Target, an HTH domain antitoxin from the Terrabacteria group: MEYKTKITIPEDIVLSLRTSDEDIVKDMKQTLAVKYYKERKLSLGQCAELAEMPKEDFIKLLSSNEISIFNFEDDEELLEDIRNA

Starting antibody Fv, numbered sequentially along each chain: VH: EVQLQESGPSLVKPSQTLSLTCSVTGDSITRAHWSWIRKFPGNKLEYMGYIKYDGSTEYHPSLKSRISITRDTSKNQHYLQLSSVTTEDTATYYCANHQGAYWGEGTLVTVSA VL: DIVLTQSPATLSVTPGDSVSLSCRASQSVKILVHWYQQKSHESPRLLIKYSFIQMSGIPSRFSGSGSGTDFTLSINSVETEDFGMYFCQQLGDDISTFGGGTKLEIK

All structures and binding outcomes here are computational predictions, and none comes from an assay.

## Candidate 1

The light S56P variant, modelled in complex with the target, is seemingly a weaker binder than the starting design. Light Ser56, in CDR-L2, only grazes the target's Glu80 and Arg83, while proline packs against Arg83. The added packing may not repay a stiffer backbone and a lost hydroxyl. The starting design remains the current lead.

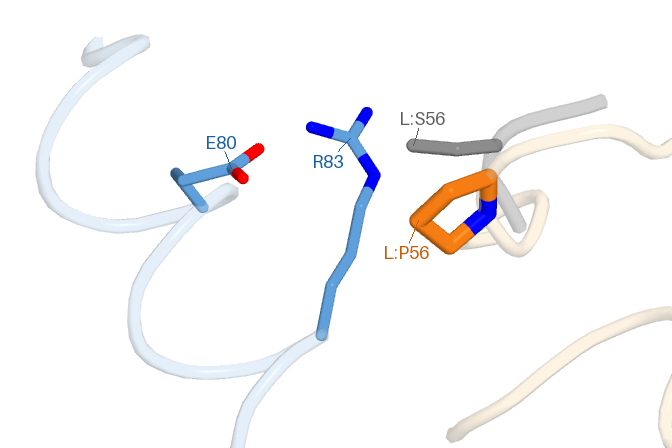
Light S56P near Glu80 and Arg83, with the old side chain in gray, the new one in orange and target residues in blue. Here and below, any dashes link polar atoms that lie close in one sampled model; a bond that most other predictions lack is treated as absent in the text.

## Candidate 2

Applied to the current lead, heavy H33I/Y53K with light K49Q is predicted to disfavor binding. The antibody shifts to a different pose. Heavy His33 had packed against the target's Glu56 and Asp57 and hydrogen-bonded to Asp57, whereas isoleucine lies against Glu76. Heavy position 53 leaves target Pro54 and just reaches Glu73. Light Lys49, a framework residue, had bonded to the backbone of target Ile82 and Arg83; glutamine merely brushes Ile69 and Asp75. Losing these polar anchors plausibly frees the antibody to move.

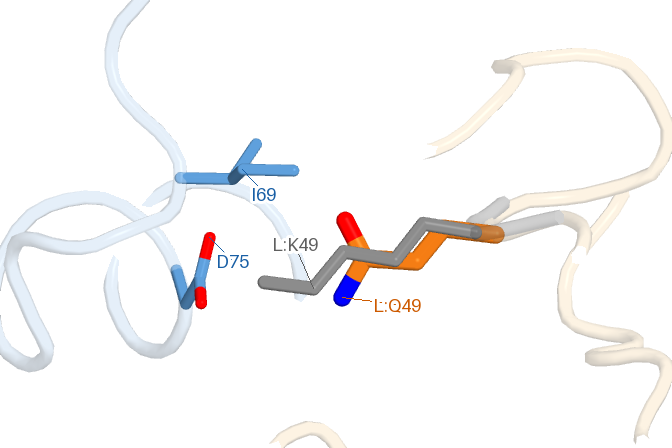
Light K49Q with target Ile69 and Asp75, the old binder superposed on the new pose.

## Candidate 3

The modelled interaction made by light K49N/Y50L/S56T loses much strength against the current lead, and no reliable pose emerges. Asparagine is probably too short for the backbone bonds of light Lys49. Leucine removes the light Tyr50 ring that covers target Ile59 and Ile82, while threonine replaces a serine that hardly engages. The separate costs are unknown.

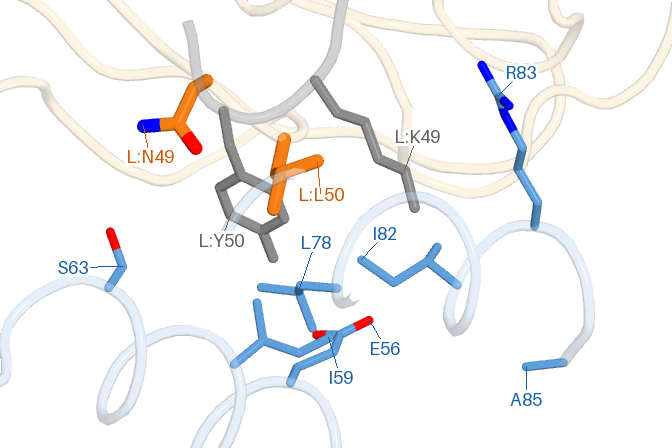
Light Y50L and K49N amid target Glu56, Ile59, Ser63, Leu78, Ile82, Arg83 and Ala85.

## Candidate 4

Regarding the target, heavy Y53W with light Y50I/G92A is a worse predicted binder than the current lead. The pose changes: heavy Trp53 rests on target Glu73 and Glu76 instead of Pro54, and light Ile50 keeps Ile82 but exchanges Ile59 for Leu78. Light Gly92 had skimmed target Lys60, whereas alanine makes a backbone hydrogen bond to Arg83. These new contacts apparently fail to replace the original fit.

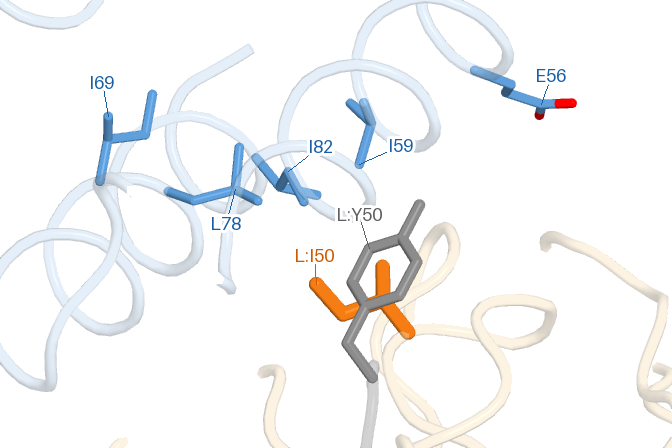
Light Y50I among target Glu56, Ile59, Ile69, Leu78 and Ile82.

## Candidate 5

The variant carrying heavy R31E/Y53L and light G92N, modelled with the target, seems about as strong a binder as the current lead. Heavy position 31 loses a marginal touch on target Pro54, and heavy Leu53 packs on that proline as tyrosine did. Light Asn92 adds a backbone hydrogen bond to target Lys60, which also gains a salt bridge from light Asp94. Light Ile53 trades target Arg83 for Phe70. The extra polar contacts bring no net gain, perhaps because water competes for them, and the swaps are not kept.

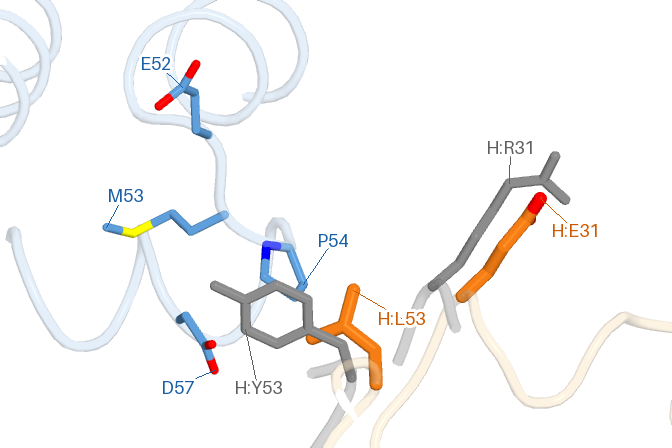
Heavy Y53L and R31E beside target Glu52, Met53, Pro54 and Asp57.

## Candidate 6

Applied to the current lead, light L32G/K49T/F52D is predicted to disfavor binding strongly, leaving no dependable pose. Glycine removes a side chain lying loosely by target Lys60 and Ser63, and threonine lacks the reach of light Lys49. Aspartate puts a charge where light Phe52 packed against the target's nonpolar Ile69 and Phe70. Any of these could contribute.

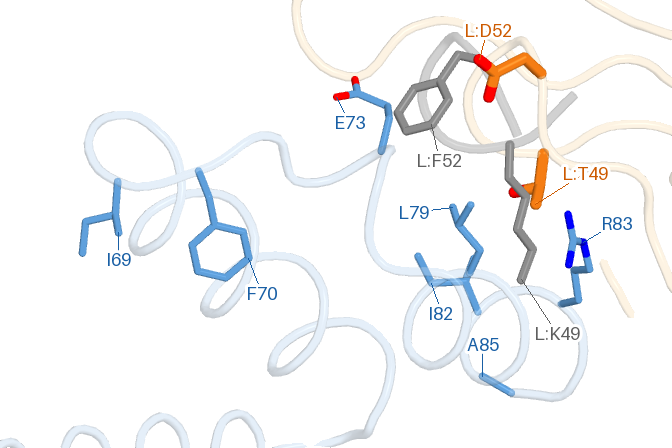
Light F52D and K49T with target Ile69, Phe70, Glu73, Leu79, Ile82, Arg83 and Ala85.

## Candidate 7

The computed interaction made by light L91I is far weaker than that of the current lead, with no settled pose. Light Leu91, in CDR-L3, meets target Lys60 through a backbone hydrogen bond that isoleucine could also make, so the contacts do not explain the loss. Branching next to the backbone may disturb the loop.

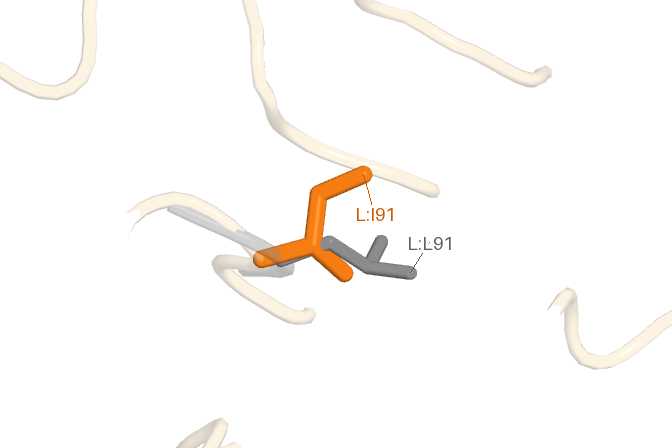
Light L91I, with no target residue close enough to draw.

## Candidate 8

Regarding the target, heavy Y53L with light F52L/I53L is a better predicted binder than the current lead. Heavy Leu53 preserves the packing on target Pro54. Light Leu52 gives up target Ile69 but holds Phe70, and light Leu53 adds Phe70 to the Leu79, Ile82 and Arg83 contacts that isoleucine made. Light Tyr50 now also reaches Phe70, and light Ser56 hydrogen-bonds to target Glu80.

CDR-L2 seems to fit more closely around this hydrophobic patch, although no individual swap can be credited. All three carry forward as the current lead.

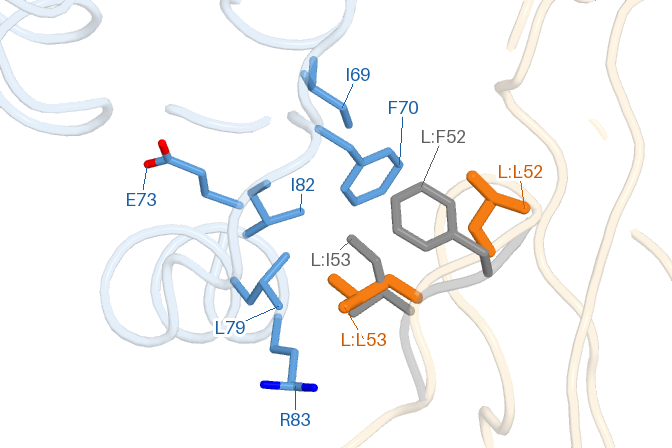
Light I53L and F52L with target Ile69, Phe70, Glu73, Leu79, Ile82 and Arg83.

## Candidate 9

The light L32F variant, modelled in complex with the target, is seemingly a stronger binder. Leucine at this CDR-L1 position packs only against target Ser63, while phenylalanine spreads across Ile59, Lys60 and Ser63. The broad ring probably fills space along the helix, outweighing the lost backbone hydrogen bond from light Asp93 to Lys60. The swap joins the current lead.

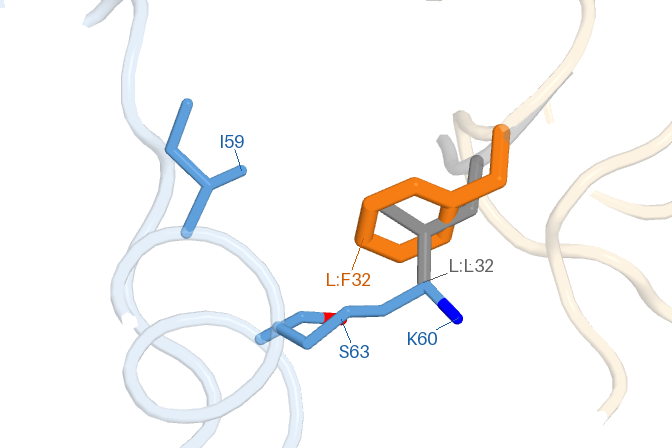
Light L32F beside target Ile59, Lys60 and Ser63.

## Candidate 10

Applied to the current lead, light L53V is predicted to be roughly binding-neutral. Valine retains target Phe70, Leu79 and Ile82 but lets go of Arg83. Light Lys49 gains packing on Ile82, while light Tyr50 loses Phe70. A smaller nonpolar side chain appears sufficient to cover the hydrophobic part of the site. Leucine stays.

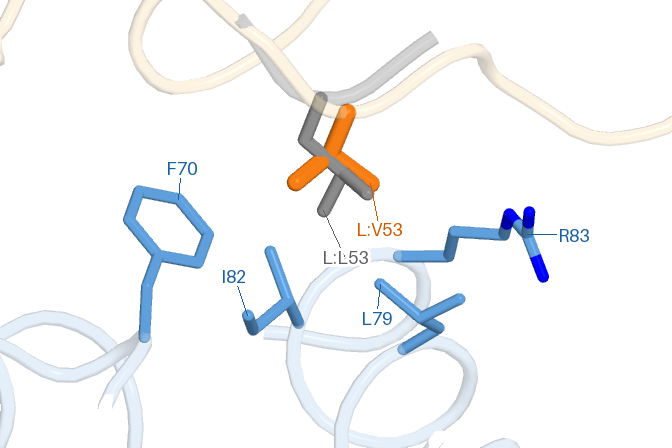
Light L53V with target Phe70, Leu79, Ile82 and Arg83.

## Candidate 11

The modelled interaction made by light Y50D falls far below the current lead in strength, and no credible pose remains. Light Tyr50 packs against target Ile59, Ile69, Phe70 and Ile82. Aspartate likely fails both by leaving that surface uncovered and by bringing a charge into nonpolar surroundings.

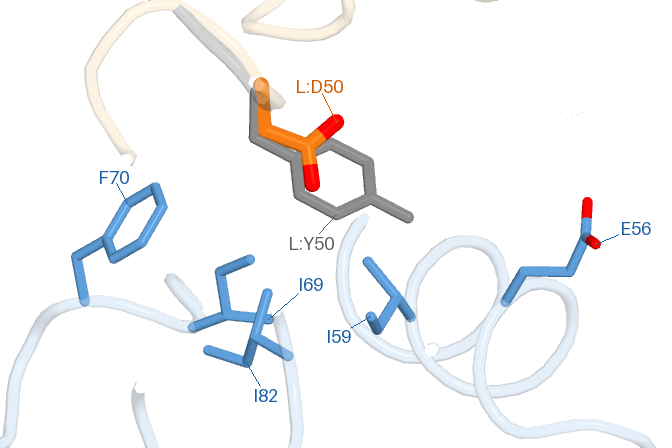
Light Y50D superposed on the earlier pose, with target Glu56, Ile59, Ile69, Phe70 and Ile82.

## Candidate 12

Regarding the target, light F32A is a much worse predicted binder than the current lead. The ring's packing on target Ile59, Lys60 and Ser63 disappears, and the antibody adopts another pose in which alanine only brushes Leu79 and Ile82. Together with the gain from leucine to phenylalanine, this suggests that bulk here helps hold the orientation.

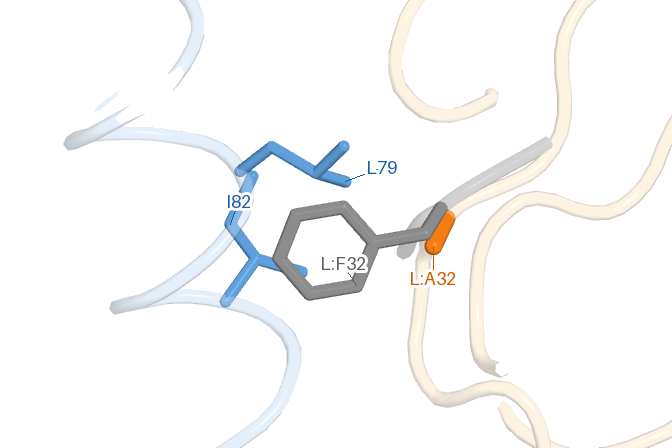
Light F32A with target Leu79 and Ile82, the old binder superposed on the new pose.

## Candidate 13

The light L52P variant, modelled with the target, is seemingly a far weaker binder than the current lead. Leucine packs against target Phe70, but proline makes no lasting contact. Light Lys49 gains a hydrogen bond to the backbone of target Ala85, while heavy Gln99 loses its packing there. Beyond the missing Phe70 contact, proline may distort CDR-L2.

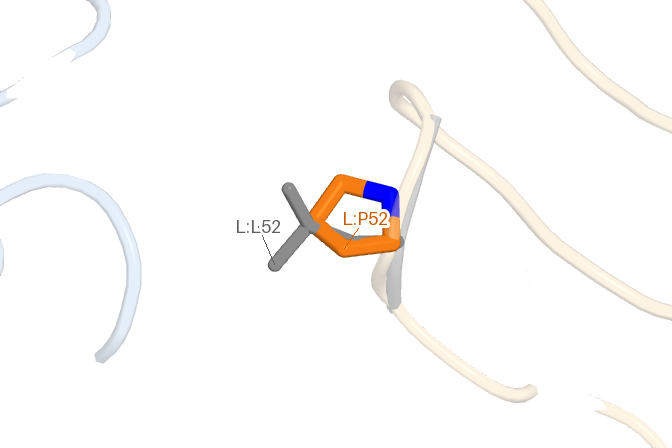
Light L52P, with the old binder superposed on the new pose and no target residue close enough to draw.

## Candidate 14

Applied to the current lead, heavy H33Y/Q99G with light F32L is predicted to disfavor binding sharply, and no pose is trustworthy. Tyrosine replaces the histidine that bonds to target Asp57. Glycine strips away the CDR-H3 glutamine that bonds to target Glu56 and packs against Glu56 and Ala85. Light Leu32 supported a pose earlier, so its return probably explains only part of the loss.

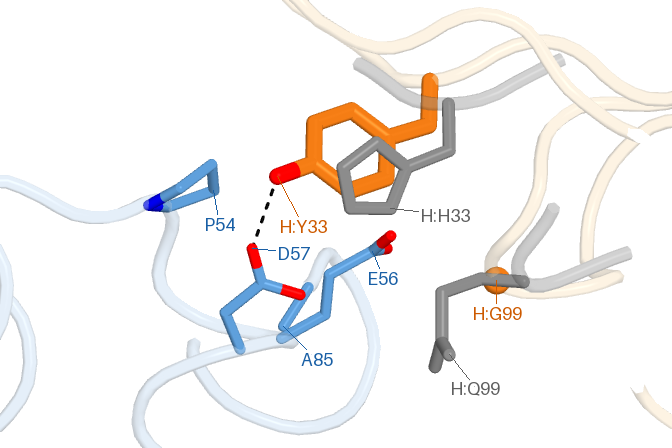
Heavy H33Y and Q99G near target Pro54, Glu56, Asp57 and Ala85.

## Candidate 15

The computed interaction made by light F32V/L52I/L53K loses a great deal of strength against the current lead and has no reliable pose. Valine shrinks the side chain covering target Ile59, Lys60 and Ser63, and isoleucine reshapes the contact with Phe70. Lysine brings a positive charge to the Phe70, Leu79 and Ile82 patch, close to target Arg83. Each is a plausible cost, but none is isolated.

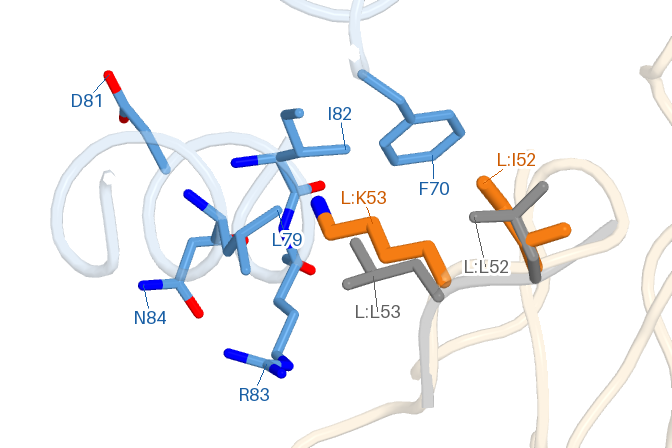
Light L53K and L52I superposed on the earlier pose, with target Phe70, Leu79, Asp81, Ile82, Arg83 and Asn84.

## Candidate 16

Regarding the target, heavy Q99S with light L52F/L53I is a far worse predicted binder than the current lead, with no convincing pose. The light swaps restore starting residues that once packed around target Phe70 and Ile82. Suspicion therefore falls on serine, which may be too short to reach target Glu56 as heavy Gln99 does, though it is not tested alone.

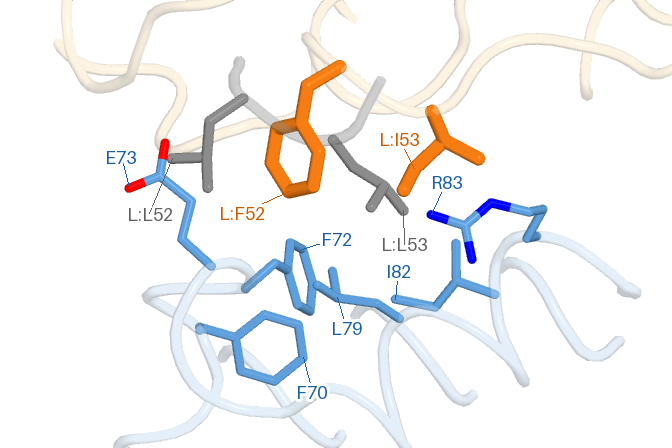
Light L53I and L52F with target Phe70, Phe72, Glu73, Leu79, Ile82 and Arg83.

## Candidate 17

The light L53T variant, modelled in complex with the target, is seemingly a much weaker binder and finds no settled pose. Light Leu53 lies against target Phe70, Leu79, Ile82 and Arg83. Threonine is close in shape to the tolerated valine, so its hydroxyl is the likely problem on this nonpolar surface. The current lead is unchanged.

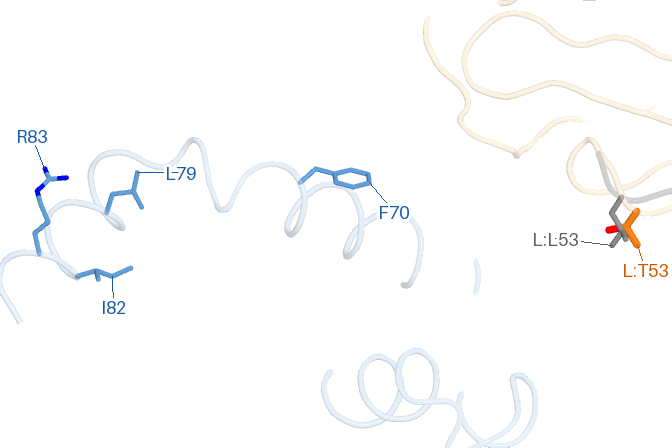
Light L53T with target Phe70, Leu79, Ile82 and Arg83.

## Final design and target preferences

The best design overall is candidate 9, carrying heavy Y53L and light L32F/F52L/I53L. It is predicted to bind far better than the starting design, with a confidently modelled interface.

Final sequences: VH: EVQLQESGPSLVKPSQTLSLTCSVTGDSITRAHWSWIRKFPGNKLEYMGYIKLDGSTEYHPSLKSRISITRDTSKNQHYLQLSSVTTEDTATYYCANHQGAYWGEGTLVTVSA VL: DIVLTQSPATLSVTPGDSVSLSCRASQSVKIFVHWYQQKSHESPRLLIKYSLLQMSGIPSRFSGSGSGTDFTLSINSVETEDFGMYFCQQLGDDISTFGGGTKLEIK

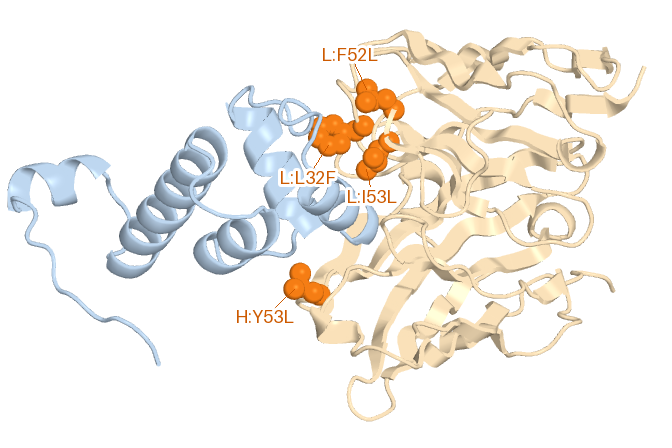
The final complex, with the target in pale blue, the binder in pale orange and side chains that differ from the start as orange spheres.

The predictions favor nonpolar coverage of the target's Ile59, Ile69, Phe70, Leu79 and Ile82, mainly from the light chain. That means tyrosine at light 50, leucine at light 52, and leucine or valine at light 53. A large ring at light 32 suits the helix bearing Ile59, Lys60 and Ser63, while leucine is enough at heavy 53 against target Pro54.

They also favor keeping the surrounding hydrogen bonds, although their individual worth is untested. Heavy His33 bonds to target Asp57, and heavy His98 and Gln99 to Glu56. Light Lys49 engages the target backbone at Ile82 and Arg83, light Ser56 reaches Glu80, and the backbones of light Gln54 and Leu91 bond to Arg83 and Lys60, respectively.

The predictions argue against charged or small polar side chains on the hydrophobic patch, a small residue at light 32, proline at light 52 or 56, and even the modest change to isoleucine at light 91.